The target is a DUF960 domain-containing protein from Bacillus.

Target sequence: MANELNISGVSPILLQHIKKWRLYRETDRDAIYTIELAAVYHSRTIVVLFKDVSAVTIRDMETLSDLSDGLLHIEMQPQGMYLVEEWEEQTFRFYCRQYEVTEVE

Starting nanobody sequence: EVQLVESGGGLVQPGRSLTLSCAASGSVTSFYYDGWYRQAPGKQRELVAAISRRSTKYADSVKGRFTISRDNAKNSIYLQMNSLRPEDTALYYCARLSFSSPLDLYWGQGTQVTVSS

The predicted pose of the binder on its target:
Amino acid sequence: MANELNISGVSPILLQHIKKWRLYRETDRDAIYTIELAAVYHSRTIVVLFKDVSAVTIRDMETLSDLSDGLLHIEMQPQGMYLVEEWEEQTFRFYCRQYEVTEVE
Amino acid sequence: EVQLVESGGGLVQPGRSLTLSCAASGSVTSFYYDGWYRQAPGKQRELVAAISRRSTKYADSVKGRFTISRDNAKNSIYLQMNSLRPEDTALYYCARLSFSSPLDLYWGQGTQVTVSS
């Protein structure tokens, strides 16, 4: 099991390359979406599941596929949602209610 | 591993300036993230300023007043704090994201900044 990198309010994660990006919902009866992000750092893969996402902005598909040495930043907002951003290229930005970090390898 | 030691905190009057310093030691590999955080009593720790390879970021409450910088030759991170306000009162921590464990943010012990008349 991977350690959760969740220290009060901020959990930056270095992203070398985005291996997988998925946006999906578990049921077609509501608008509750999940984002799965799998990213490589060195020879390790970090998987983050972002639950109940909203206000999703993606710069474009080329930027997602070409991201190199990005920085994932997650910050709790006063309203109780997390703001999730990629800082170096502004590759994506969204809110989520919860997230889980897993390191595979 | 990485050790971070903050210094430069103190008691100052509103409107004055302070420079915080953070000396890093231990592993000296390339690093992509250094940050200054603060925690006031009864509040969550919050990001104040961060510096990455290509970007700097600031909390809205300090933008225009605080400046983060890094001196790689001295392995040191700085926070210049100008026009200090009582609401900047907090324990200030520096932090570095370790290359050996990309999920571990390393923290210093903190330095107290108190802004009061």

All structures and binding outcomes here are computational predictions, and none has been measured.

The first mutant carries P102L in the nanobody's CDR3 (numbered sequentially along the chain), where proline rests against target Tyr41. The mutation is predicted to be harmless but no improvement, so the starting design remains the running best. Leucine keeps that contact and reaches target Ile46 and Glu103, but binder Leu103 leaves Ile46, so the changes may cancel.

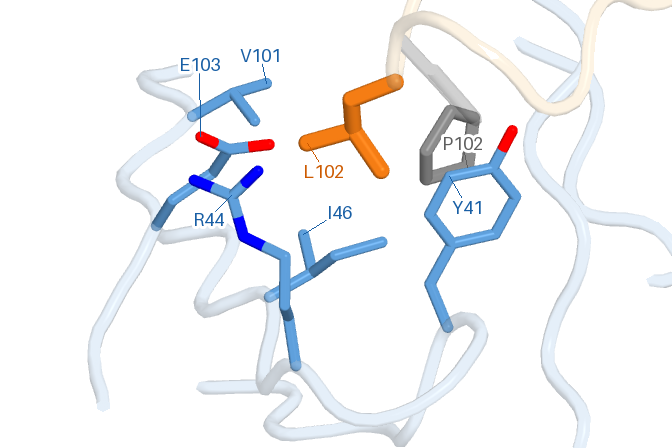
P102L beside target Tyr41, Ile46 and Glu103, with the old side chain in gray, the new one in orange and target residues in blue. Throughout, dashed lines are the polar contacts of just the one model drawn; the text follows the consensus of the predictions, so the two can differ.

K57D reverses the charge of a CDR2 lysine that lies against target Trp87. Predicted affinity decreases sharply, and no reliable binding pose emerges. Aspartate probably cannot cover the indole as lysine's long chain does, and its charge may be unwelcome near target Glu88 and Glu89.

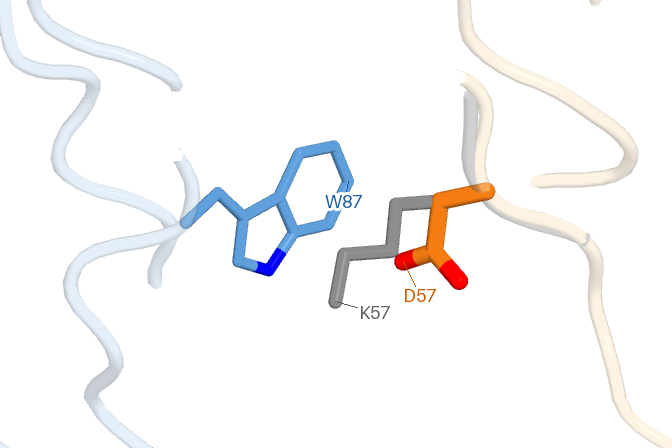
K57D with target Trp87, the mutant superimposed on the earlier pose.

Y33A removes a CDR1 ring that touches target Pro12, Leu71 and Trp87. This is computed to be unfavorable. Alanine only grazes Leu71, and the binder shifts, its Leu103 and Leu105 losing their packing. The ring seems to bridge hydrophobic surfaces that a methyl group cannot span.

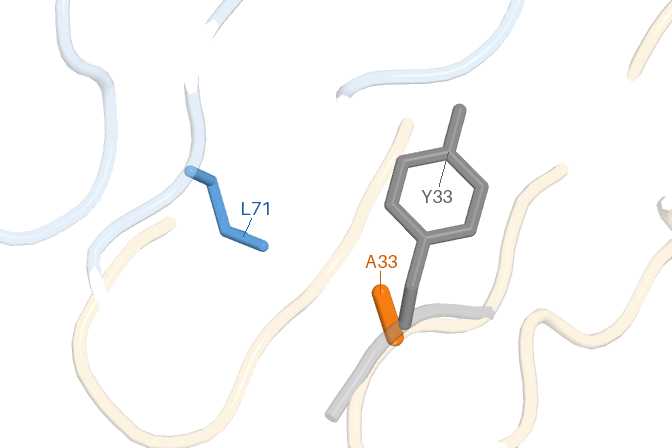
Y33A with target Leu71, the old binder superimposed on the new pose.

Next door, Y32V replaces a tyrosine that contacts target Leu14. Predicted affinity is essentially unchanged, and tyrosine stays. Valine still meets Leu14 in a shifted pose, suggesting that this contact needs no aromatic ring.

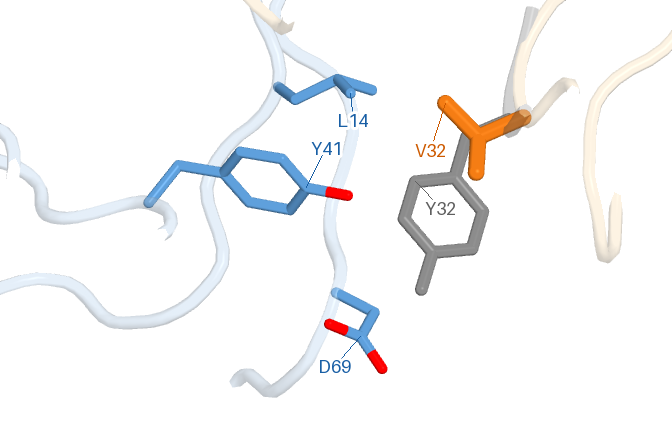
Y32V with target Leu14, Tyr41 and Asp69.

S52Q lengthens a CDR2 serine that hydrogen-bonds to target Glu88. The result is a large predicted loss. The mutant cannot be placed with confidence; glutamine may be too long to make the same bond without displacing the loop.

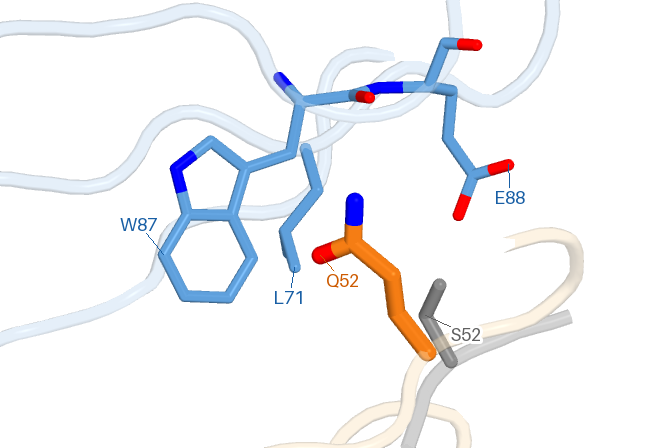
S52Q with target Leu71, Trp87 and Glu88.

In CDR3, D104T changes an aspartate that only brushes target Leu5. It is computed to be neutral and is not retained. Threonine finds no lasting partner. As the pose moves, binder Leu105 and Trp107 meet target Ser11 and Val10, apparently offsetting packing lost at target Tyr41, His42 and Ile46.

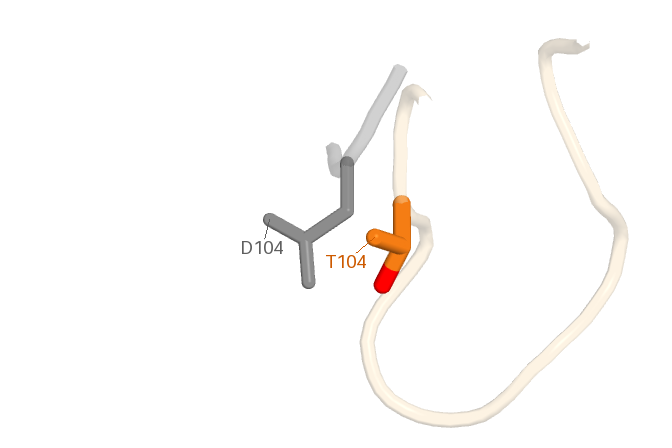
D104T, the old binder superimposed on the new pose, with no target residue near enough to draw.

Y32L returns to the CDR1 tyrosine beside target Leu14. The swap is predicted to be harmless, leaving the running best as it is. Leucine preserves the contact, as valine does, so a moderate hydrophobic surface appears sufficient.

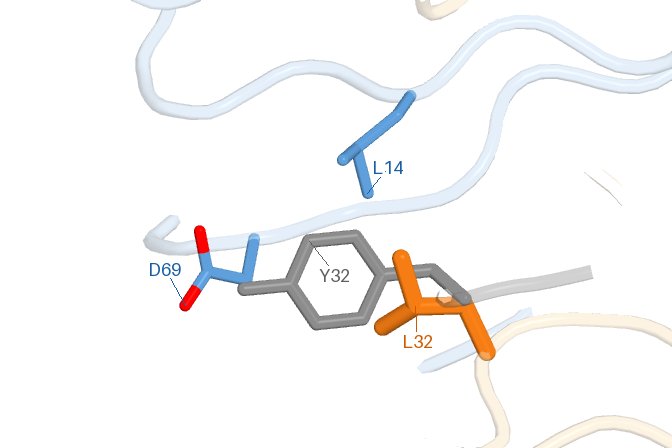
Y32L with target Leu14 and Asp69.

L97E puts a charge in place of a CDR3 leucine lying along target Pro12, Ile13 and Leu14. Predicted affinity holds steady, and leucine is kept. Glutamate instead hydrogen-bonds to target His42, and in the altered pose the backbone of binder Ser98 bonds to target Tyr41. These polar contacts may compensate for the lost packing.

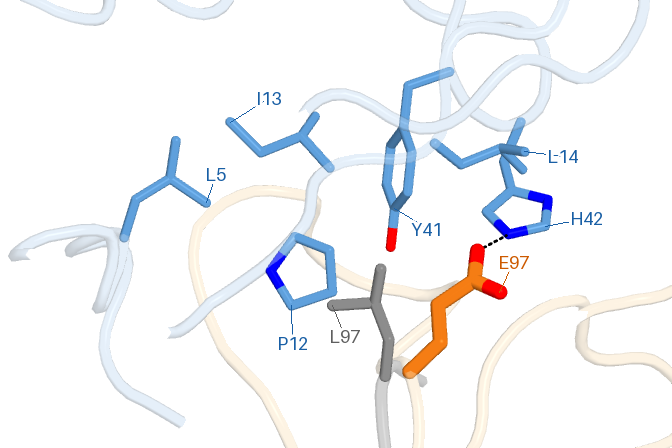
L97E with target Pro12, Ile13, Leu14, Tyr41 and His42.

Y33H tries another ring where binder Tyr33 meets target Pro12, Leu71 and Trp87. The mutation is predicted to be harmful, and its pose is uncertain. Taken with alanine, the smaller, more polar histidine suggests that this patch needs a large, mostly hydrophobic side chain.

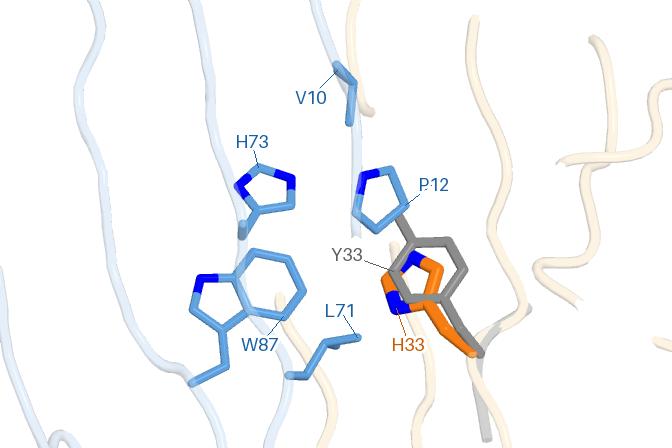
Y33H with target Pro12, Leu71 and Trp87, the mutant superimposed on the earlier pose.

F99W/D104G alters two CDR3 residues, the phenylalanine against target Tyr41 and His42 and the aspartate that skims target Leu5. Predicted affinity increases, and this mutant becomes the running best. Binder Trp99 leans on His42, and its backbone hydrogen-bonds to both Tyr41 and His42. The pose shifts, moving binder Leu105 from target Pro12 to Ser11. Glycine hardly touches the target but may help the loop settle, although this pair alone cannot apportion the credit.

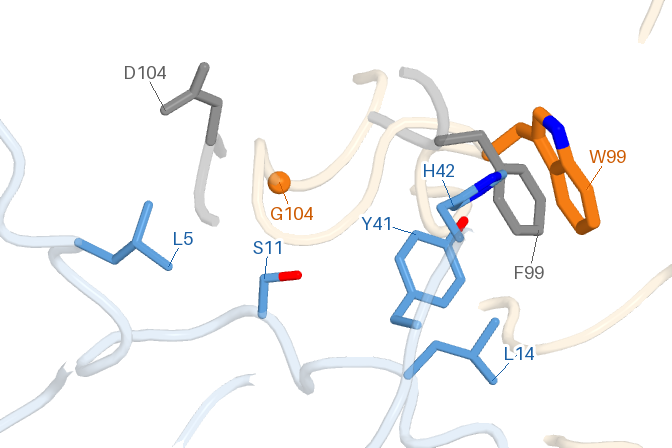
F99W/D104G with target Leu5, Ser11, Tyr41 and His42.

On that background, W99F/L103F removes the tryptophan at target Tyr41 and His42 and enlarges a CDR3 leucine that now has no stable partner. The pair is computed to be unfavorable. Binder Phe103 settles against target Leu14, Tyr41 and His42, while binder Phe99 makes no lasting contact. The new packing probably fails to repay the backbone hydrogen bonds lost at position 99.

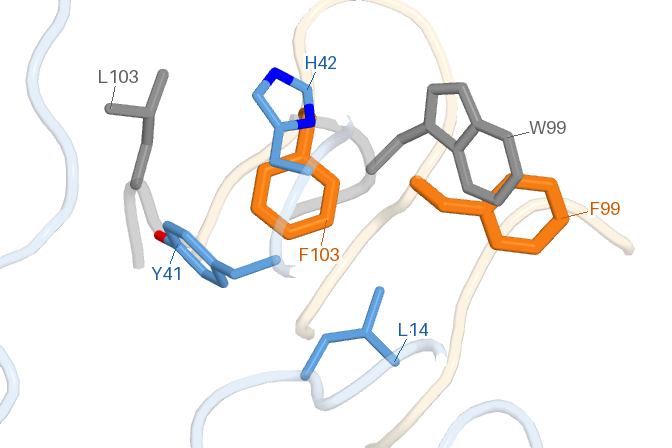
W99F/L103F with target Leu14, Tyr41 and His42, the old binder superimposed on the new pose.

W99Y changes only that tryptophan, with its backbone bonds to target Tyr41 and His42. Predicted affinity decreases. Tyrosine keeps the bond to His42 but loses the one to Tyr41, and rests against target Leu14 instead of His42. The larger indole may hold the backbone in a better position.

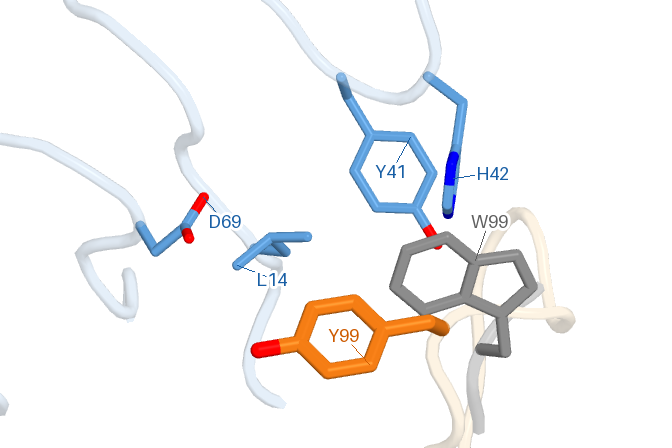
W99Y with target Leu14, Tyr41 and His42.

L105S puts a small polar residue where a CDR3 leucine touches target Ser11. A predicted loss follows. Serine hydrogen-bonds to Ser11, but the pose moves and binder Trp99 no longer packs against target His42. A bond that must compete with water may be poor compensation for leucine's bulk.

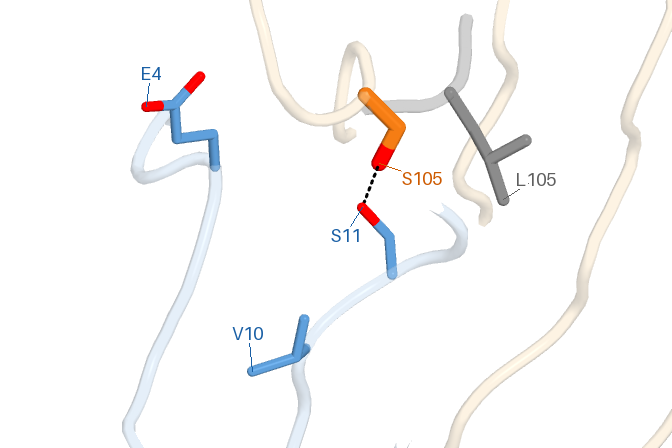
L105S with target Glu4, Val10 and Ser11.

S52N/R54K changes two CDR2 residues: the serine bonded to target Glu88, and an arginine that forms salt bridges with target Glu88 and Glu89 and bonds to the backbone of target Ser68. The combination is predicted to be very harmful, and yields no dependable pose. Lysine keeps the charge but lacks arginine's spread of hydrogen-bond donors, while asparagine may crowd the serine's site. Either or both could be responsible.

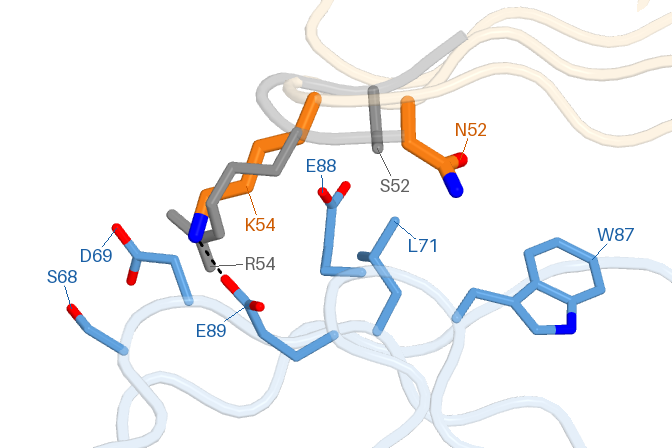
S52N/R54K with target Ser68, Asp69, Trp87, Glu88 and Glu89.

L103F alone replaces the CDR3 leucine that lacks a stable contact, leaving binder Trp99 in place. It is predicted to be helpful and joins the running best. In a shifted pose, the ring reaches target Ile7, Val10 and Ile46, plausibly burying more hydrophobic surface. The earlier W99F/L103F differs only at position 99, which ties its predicted loss to removing the tryptophan.

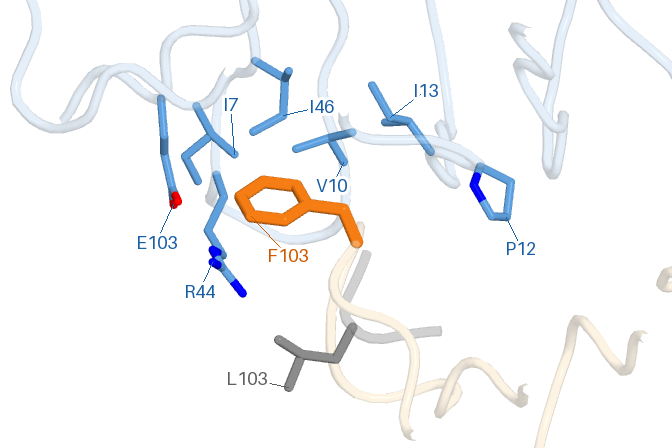
L103F with target Ile7, Val10 and Ile46.

S98R replaces a CDR3 serine in glancing contact with target Leu14. It brings a predicted gain and is carried forward. Arginine likewise only grazes Leu14, and binder Phe103 loses target Ile7, so the contacts do not explain the improvement.

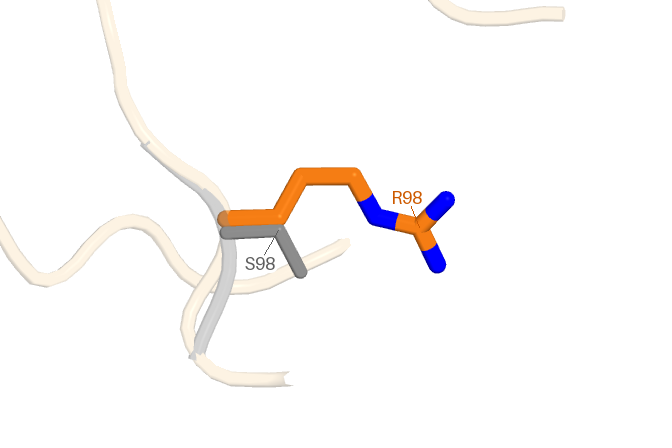
S98R, with no target residue near enough to draw.

The best design overall is S98R/F99W/L103F/D104G, with a confidently modelled interface and a large predicted gain over the start.

Its sequence: EVQLVESGGGLVQPGRSLTLSCAASGSVTSFYYDGWYRQAPGKQRELVAAISRRSTKYADSVKGRFTISRDNAKNSIYLQMNSLRPEDTALYYCARLRWSSPFGLYWGQGTQVTVSS

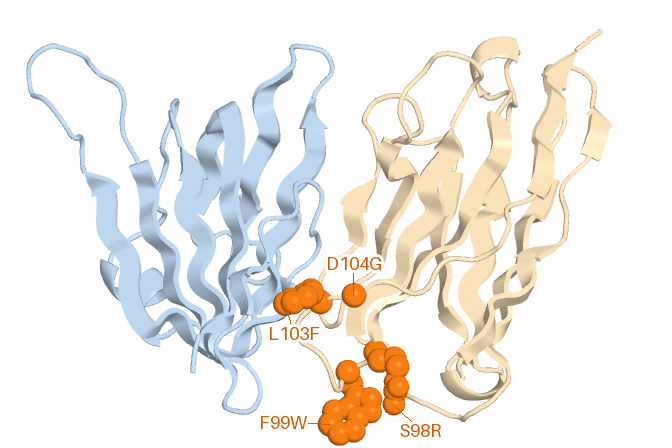
The whole complex, with the target in pale blue, the binder in pale orange and the S98R/F99W/L103F/D104G positions as orange spheres.

The predictions favor a binder whose CDR2 complements the target's acidic loops. That means a small hydrogen-bonding serine at 52, joined by binder Ser55, for target Glu88, and arginines at 53 and 54 for target Asp69 and Glu89. Beside them, target Trp87 is best served among the mutants tried by a long lysine at binder position 57 and a tyrosine at 33, which also covers target Pro12 and Leu71.

In CDR3, they favor tryptophan at 99 against target Tyr41 and His42, phenylalanine at 103 on target Leu5, Val10 and Ile46, and leucine at 105 near target Ser11 and Pro12. Arginine at 98 is predicted to help for unclear reasons, and glycine at 104 is never tested alone. Binder positions 32, 97 and 102 tolerate the substitutions tried. The changes to avoid are an acid at 57, a smaller residue at 33, a smaller ring at 99, serine at 105, glutamine at 52, and the seemingly conservative pair S52N/R54K.